The target is a YjfA family protein from Fictibacillus.

Target sequence: MRWSTGCSKDARTVRSVDIVCEETDLVRGEVYIRHSNKCHASWAQVYFGFPLEKGETGNAEIRQFDSHKIFMRLYDCASPGGNGKVSPGQLSCYSAMVNNPAGNYARAQGVWSKNGIYFWGFGNTSYY

Starting nanobody, numbered sequentially along the chain: EVQLVESGGGLVQAGGSLRLSCVASGIIDGLNYMAWYRQPPGNERDWVATILKDRTYYADSVKGRFTVSRDNAKNTLYLQMNSLEPEDTATYYCWDIINDIWGQGTLVTVSS

Computed backbone of the complex, before any changes:
């Protein structure tokens, strides 16, 4: 699947959920599913409320499922087509796109990594 | 396509106030995911404030002095800056986080 100049133009946020640290209940940011009807495609984005600090990273993961909700593939911000994981000083990243025509599904997961713990905080959307 | 235009910058004495505006066009998701950054002369851009839906976040250096707000009817994001200090001198930018679009900036100069 190829990014086209039209895919981001009609994109809408179709799912969102908070990224939460389980131990503290701190809401660090949000993860979103963005969807383009023109391109039949979905991707994940994360936004943190304030810039990541030294020793932290962030990620957005998009999981593709077929019409029977069987897992097909996972892309994240570091996958080709994404813009890289969130580094210290940054607020956001986006994943590569997955195909998501009507009848198929996608889910996104936002990740806040800190102190060597990948899932220091996270959030999982429902299916879109 | 999203376009952002900042205004309201200028020269102000320390202790004074300014209100910056960021007028947006073409935003599909409204003004729910916006940020203010500033770039002091000769330095990198520094984060100032973020609005995510109903939550607002501020850099420690501006807490209690700056307030972000929005008027969705006018597609305008505001930054109210009070008790300005010379260290607040910078070009101020608004940022559409969702679409990764920056405005061209408005210069604020705070004289001692």
């Amino acid at each position: 699947m190829r990014w086209s100049t039209g895919c981001s133009k009609d994109a809408r946020t179709v799912r969102s959920v908070d990224i939460v640290c389980e131990e503290t209940d701190l809401v660090r940011g949000e993860v979103y599913i963005r969807h383009s009807n023109k391109c039949h495609a979905s991707w994940a984005q994360v936004y943190f409320g304030f810039p990541l600090e030294k020793g932290e990273t962030g990620n957005a993961e998009i999981r593709q499922f077929d019409s029977h909700k069987i897992f097909m593939r996972l892309y994240d911000c570091a996958s080709p087509g994404g813009n890289g994981k969130v580094s210290p000083g940054q607020l956001s990243c986006y994943s590569a796109m997955v195909n998501n025509p009507a009848g198929n599904y996608a889910r996104a997961q936002g990740v806040w990594s800190k102190n060597g713990i990948y899932f220091w905080g996270f959030g999982n959307t429902s299916y879109y | 396509e999203v376009q952002l235009v900042e205004s309201g910058g200028g020269l102000v004495q320390a202790g004074g106030s300014l209100r910056l505006s960021c007028v947006a066009s073409g935003i599909i998701d409204g003004l729910n995911y916006m940020a203010w950054y500033r770039q002091p002369p000769g330095n990198e851009r520094d984060w100032v404030a973020t609005i995510l839906k109903d939550r607002t976040y501020y850099a420690d250096s501006v807490k209690g002095r700056f307030t972000v707000s929005r008027d969705n009817a006018k597609n305008t994001l505001y930054l109210q800056m009070n008790s300005l200090e010379p260290e607040d001198t910078a070009t101020y930018y608004c940022w559409d986080i969702i679409n990764d679009i920056w405005g061209q900036g408005t210069l604020v100069t705070v004289s001692s």

All structures and binding changes described here come from computational prediction, and none is measured in the lab.

## Round 1: T50D

T50D, in the nanobody's CDR2, is predicted to impair binding. The threonine lies against target G49 and hydrogen-bonds to its backbone, whereas the aspartate variant cannot be placed reliably. A negative charge probably makes a poor partner for this uncharged stretch of loop. The starting design remains the template for further changes.

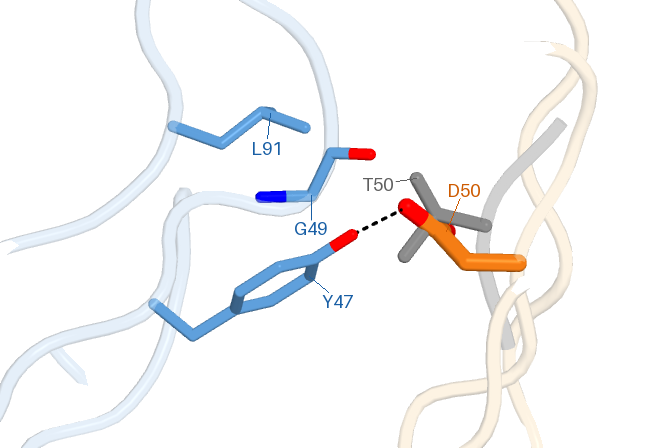
T50D is shown near target Y47, G49 and L91, with the old side chain in gray, the new one in orange and target residues in blue. Only one of the repeated predictions is pictured each time, with dashes for its possible hydrogen bonds; the text goes by what most predictions agree on, which may be fewer bonds.

## Round 2: L52V

The calculation disfavors L52V, also in CDR2. Leucine reaches target G29 and Y47, and with valine the binding position becomes uncertain. The shorter side chain may supply too little contact in this particular design, so leucine stays.

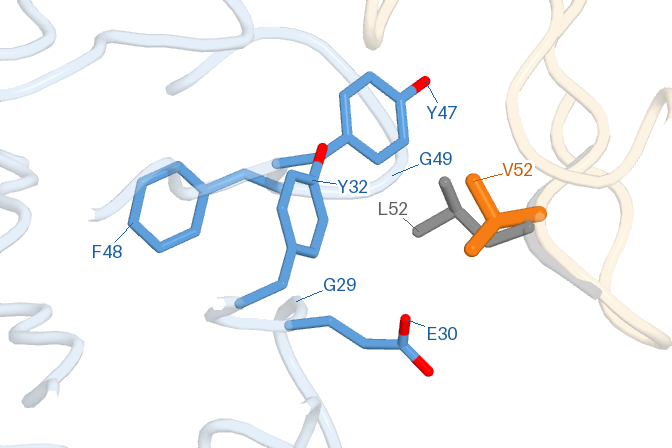
L52V is shown with target G29, E30, Y32 and Y47.

## Round 3: I97M

I97M, in CDR3, is predicted to improve binding. Both residues rest against target Y47 and hydrogen-bond to it through the backbone, so the contacts do not explain the gain. Flexible, unbranched methionine may simply fit the ring better. This variant becomes the template.

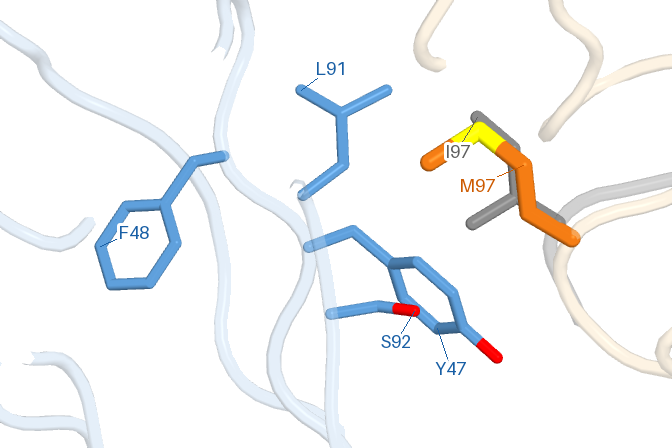
I97M is shown beside target Y47, F48, L91 and S92.

## Round 4: T50R, L52V, I98L

Together, T50R, L52V and I98L are predicted to be very harmful. In the template, T50 bonds to the backbone of target G49, L52 touches target Y47, and I98 in CDR3 meets target Y32 and Y47. The variant has no dependable placement. A bulky arginine could crowd the target loop, but the changes cannot be separated, and all are dropped.

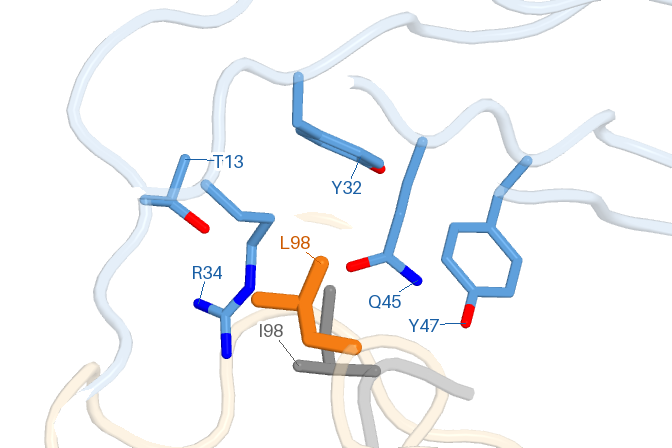
I98L is shown among target Y32, R34, Q45 and Y47.

## Round 5: D29N

D29N, in CDR1, is disfavored by the calculation. Aspartate forms a salt bridge with target R34, while asparagine keeps no lasting contact. Because the two are nearly the same size, the charge is probably what matters. The template keeps D29.

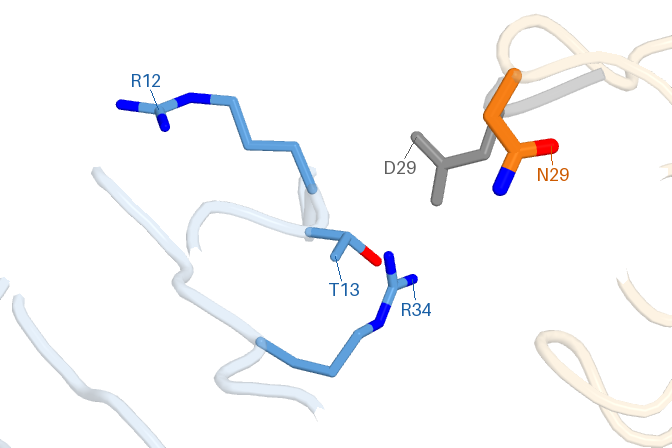
D29N is shown near target R12, T13 and R34.

## Round 6: D29Y, L52Y

Combining D29Y with L52Y is predicted to impair binding severely. The first removes the charge that pairs with target R34, and the second puts a large ring where leucine meets target Y47. No trustworthy complex emerges to show which matters more, and neither is kept.

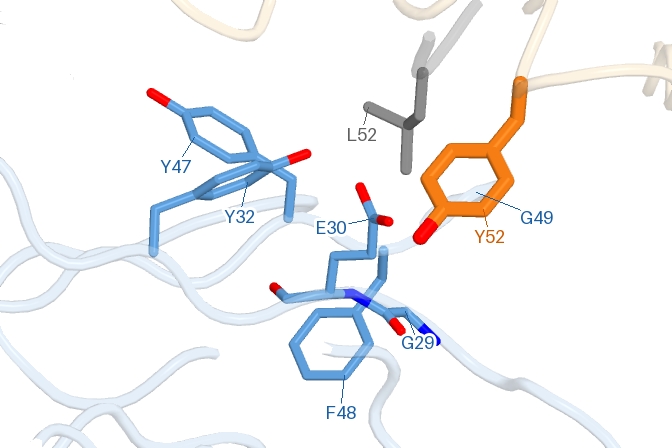
L52Y is shown with target G29, E30, Y32 and Y47.

## Round 7: Y33A, M97I, I98L

The calculation favors the set Y33A, M97I and I98L. In CDR1, the tyrosine that leans on target Y32 gives way to an alanine that only grazes target Y32 and Y47. I97 still touches target Y47 but lacks the backbone hydrogen bond. L98 keeps target Y32 and exchanges Y47 for Q45, to which it also forms a backbone hydrogen bond.

Nearby, binder I28 and D29 reach target R12, and D29 bonds to the backbone of target T13. Removing the ring may let CDR1 settle closer, though no single change can be credited. All three enter the template.

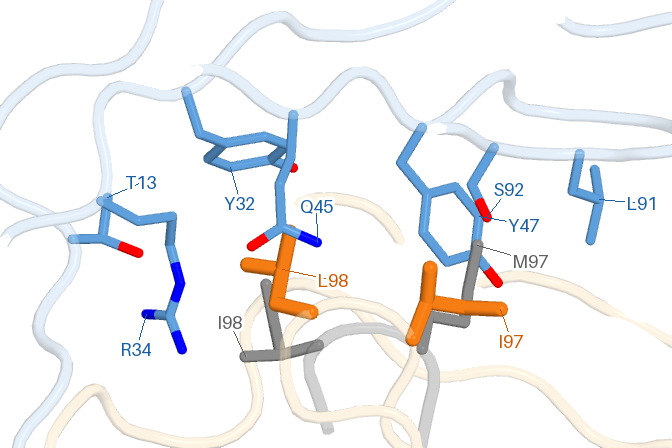
I98L and M97I are shown with target Y32, Q45, Y47 and L91.

## Round 8: D100P

D100P, in CDR3, is predicted to be harmful. Aspartate touches target M1, proline holds no regular contact, and binder I28 also leaves target R12. These peripheral losses may matter less than the constraint proline puts on the loop's backbone. The template is unchanged.

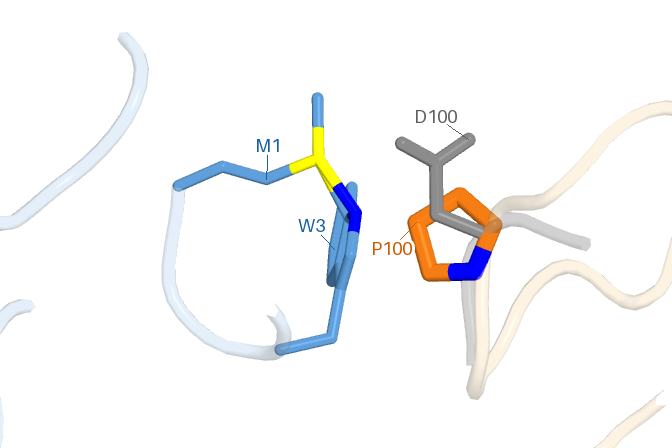
D100P is shown near target M1 and W3.

## Round 9: L52V, D100G

L52V with D100G is predicted to be harmless, though no help. Valine keeps target Y47 but loses E30, and glycine gives up target M1. Binder T50 gains a hydrogen bond to target Y47, while D29 loses one to target T13. The M1 contact therefore looks dispensable, and the cost of valine seems to depend on the surrounding sequence. The template stands.

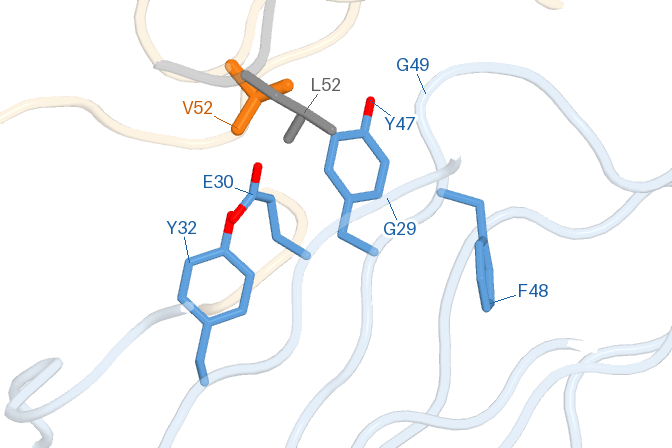
L52V is shown beside target E30, Y32 and Y47.

## Round 10: I28A, K53Y, D100N

The calculation strongly disfavors I28A, K53Y and D100N together. In the template, I28 touches target D10 and R12, and D100 touches target M1. K53, in CDR2, hydrogen-bonds to target S16 and forms a salt bridge with target E30. Losing that charge beside an acidic patch is a plausible cause, but the variant's placement is too uncertain to tell. None is retained.

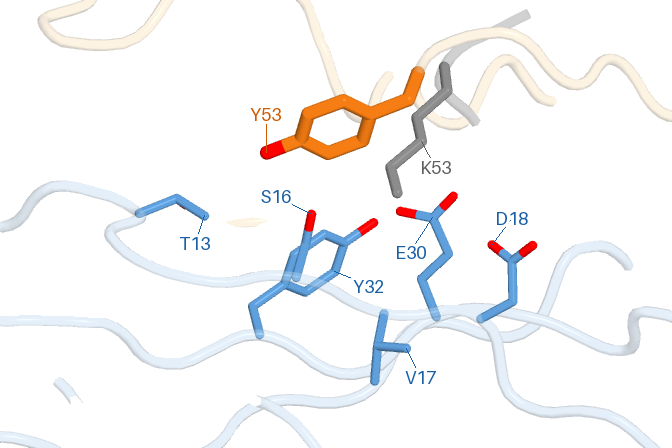
K53Y is shown with target S16, D18, E30 and Y32.

## Round 11: D29W

D29W is predicted to impair binding. Aspartate touches target R12, bonds to both the backbone and side chain of target T13, and pairs with target R34. Tryptophan keeps R12 and finds the backbone of target A11, but loses T13 and R34, while binder I28 slips off R12. A large ring apparently cannot replace the acid's polar network, so D29 stays.

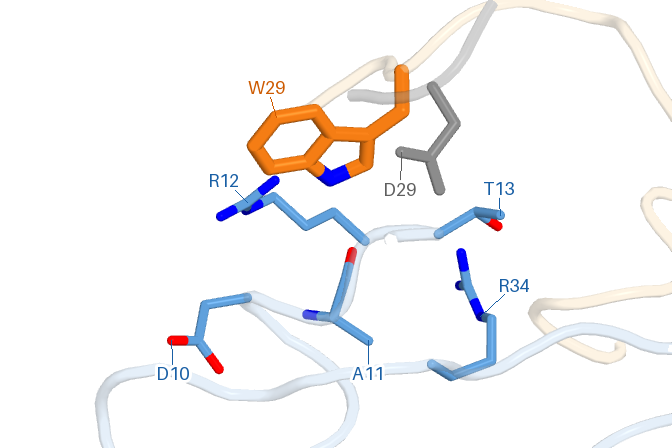
D29W is shown among target A11, R12, T13 and R34.

## Round 12: T50S, L52K, L98I

T50S, L52K and L98I together leave predicted binding about the same. Serine preserves the hydrogen bond to the backbone of target G49, with less surface contact than threonine. K52 keeps target Y47, reaches Y32 and forms a salt bridge with E30, while I98 adds target R34.

Elsewhere, binder I97 gains target L91, but binder I28, D29 and K53 lose close contact with target R12, T13 and E30, respectively. Gains and losses may cancel, and the template is kept.

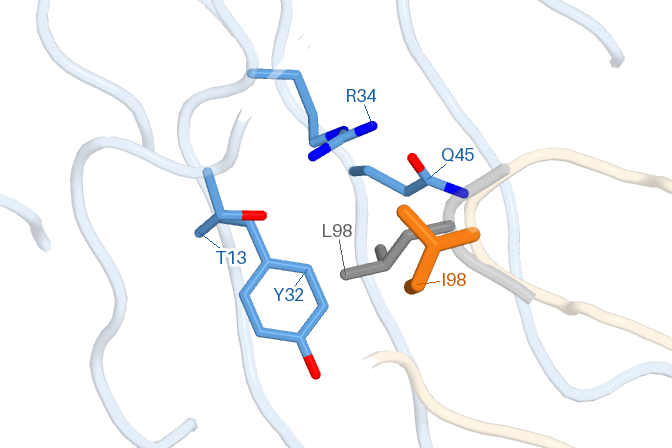
L98I is shown with target Y32, R34 and Q45.

## Round 13: I28T, D100G

The calculation is indifferent to I28T with D100G. Isoleucine lies against target D10 and R12, whereas threonine merely brushes target A11 and R12. Glycine again lets go of target M1. Neither set of contacts appears essential, and the template carries on unchanged.

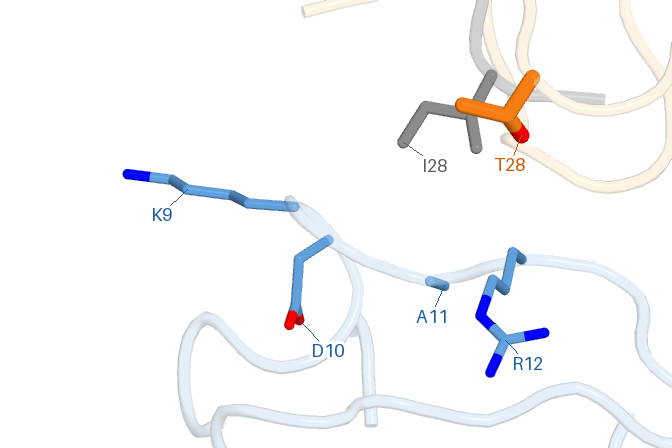
I28T is shown near target D10, A11 and R12.

## Round 14: D29N, T50Q, L98F

A large loss of binding is predicted for D29N, T50Q and L98F. They remove the charge facing target R34, lengthen the residue at target G49, and put a ring where leucine meets target Y32 and Q45. No reliable arrangement is found. D29N is already disfavored alone in round 5, but its share here is unknown. All three are discarded.

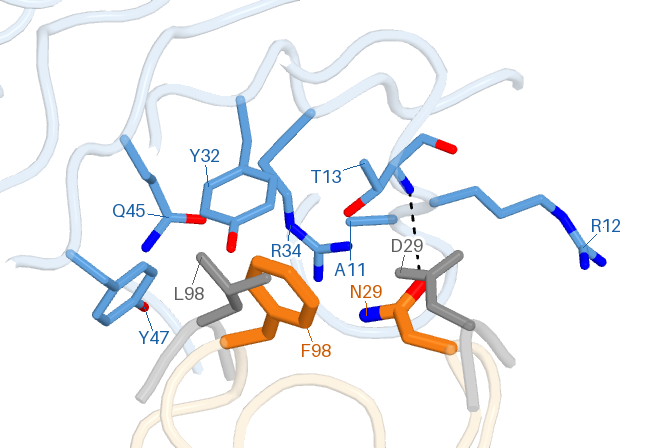
L98F and D29N are shown with target T13, Y32, R34 and Q45.

## Round 15: R55H, I97M

R55H with I97M is predicted to be helpful. In CDR2, arginine's salt bridges to target D18 and E30 give way to a histidine hydrogen bond with D18, and contact with target V27 persists. M97 regains the backbone hydrogen bond to target Y47.

Binder L52 adds target G29 and F48, and binder Y57 bonds to the backbone of target V27, although L98 loses some contact with target Q45. The compact histidine may let CDR2 sit closer, but methionine, favored in round 3, could account for the gain. Both join the template.

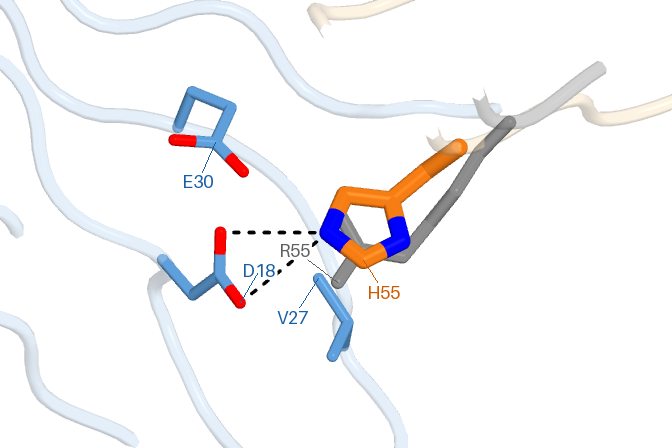
R55H is shown with target D18, V27 and E30.

## Round 16: D29E, L98I

D29E and L98I are jointly favored by the calculation. Glutamate preserves all of aspartate's interactions with target R12, T13 and R34. Isoleucine stays against target Y32 and Y47 but gives up R34 and the backbone bond to Q45.

Binder A33 now meets target Y47, and binder W95 and M97 meet target L91. In exchange, binder L52 leaves target F48, M97 loses its bond to target Y47, and N99 loses one to target R34. Better nonpolar packing may outweigh the lost hydrogen bonds. The pair is carried into the template.

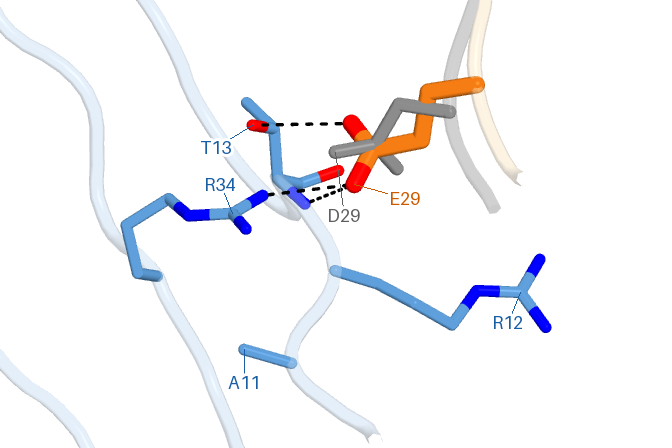
D29E is shown with target R12, T13 and R34.

## Round 17: K53N, Y57F, M97I

The set K53N, Y57F and M97I is predicted to be harmful. Asparagine trades lysine's hydrogen bond to target S16 for bonds to target E30 and Y32. F57, in CDR2, still covers target G49 and F50 but lacks the hydroxyl to bond with the backbone of V27. I97 keeps target Y47 without reaching L91, and binder A33 loses Y47. Several small losses may add up, and the template stays.

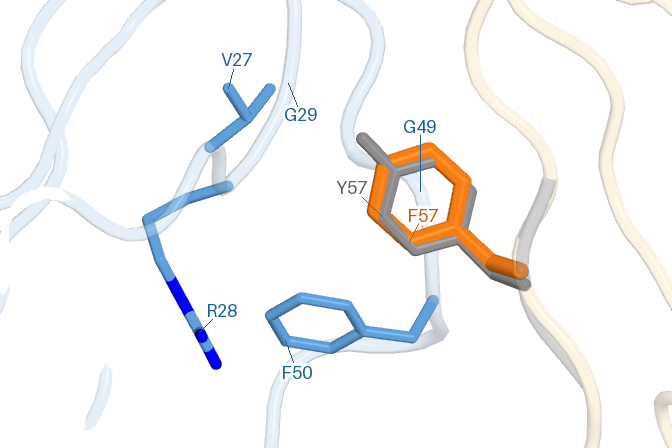
Y57F is shown beside target V27, G49 and F50.

## Round 18: N32Y, A33K, L52V

N32Y, A33K and L52V are strongly disfavored as a group. In the template, N32 in CDR1 skims target Y32, A33 sits against target Y47, and L52 spans target G29, E30 and Y47. The variant's binding position is unresolved. A long, charged lysine may suit the tyrosine-lined surface poorly, though its effect is not isolated. None is adopted.

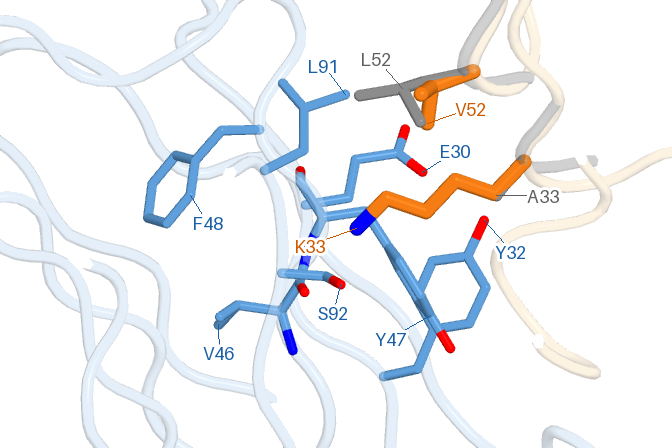
A33K and L52V are shown near target E30, Y32 and Y47, with the variant laid onto the earlier design's pose.

## Round 19: T50P

T50P is predicted to impair binding greatly. Proline still touches target G49 but cannot donate threonine's hydrogen bond. Binder A33 loses target Y47, and framework residue Y37 loses target L91. New links from binder L52, K53 and M97 to target F48, D18 and Y47, respectively, do not compensate. The missing hydroxyl and a distorted strand are both plausible causes, and T50 is kept.

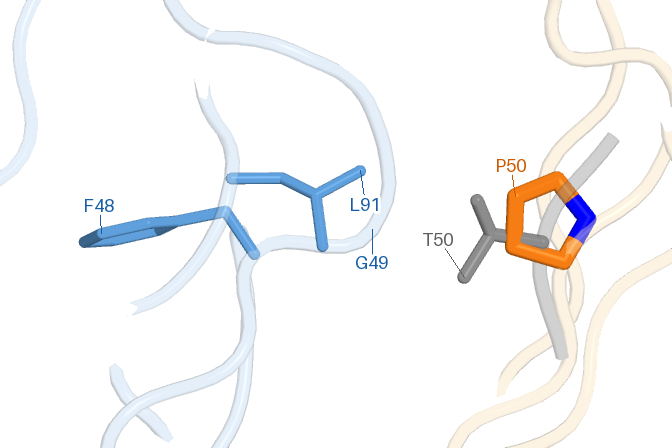
T50P is shown with target F48, G49 and L91.

## What the target wants

The best design is the template from round 16, which differs from the start by D29E, Y33A, R55H and I97M. It is predicted to bind far better, with a confidently modelled interface.

Final nanobody: EVQLVESGGGLVQAGGSLRLSCVASGIIEGLNAMAWYRQPPGNERDWVATILKDHTYYADSVKGRFTVSRDNAKNTLYLQMNSLEPEDTATYYCWDMINDIWGQGTLVTVSS

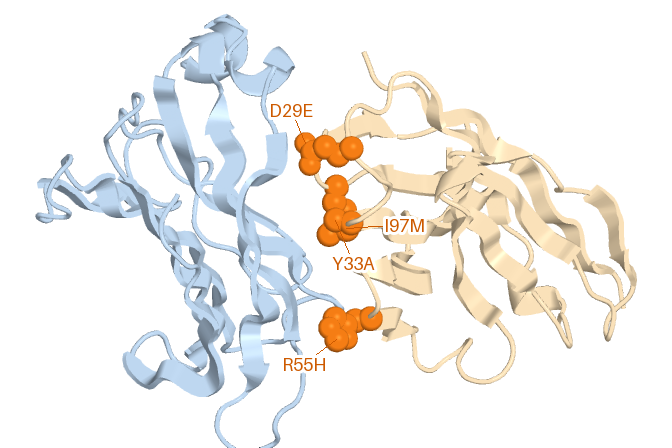
The whole final complex shows the target in pale blue and the binder in pale orange, with side chains that differ from the start as orange spheres.

The predictions favor an acid at binder position 29, facing target T13 and R34, and a small hydroxyl-bearing residue at 50 to bond with the backbone of target G49. Around target Y32, Y47 and L91, they favor a small residue at binder position 33 and aliphatic ones at 52, 97 and 98, with methionine preferred at 97. The support for alanine at 33 comes only from combined changes.

In the modelled complex, binder K53 and H55 supply polar partners for target S16, E30 and D18. Binder W47 and Y57 cover the target's G49–P51 loop, Y57 also bonds to the backbone of target V27, and binder Y37 and W95 meet target L91. Of these, Y37, W47 and W95 are never varied.

Binder positions 28 and 100 appear more forgiving. The predictions argue against neutral residues at 29, aspartate at 50, proline at 50 or 100 and, less certainly, added bulk at 33 or 50 and aromatic rings at 52, 53 or 98.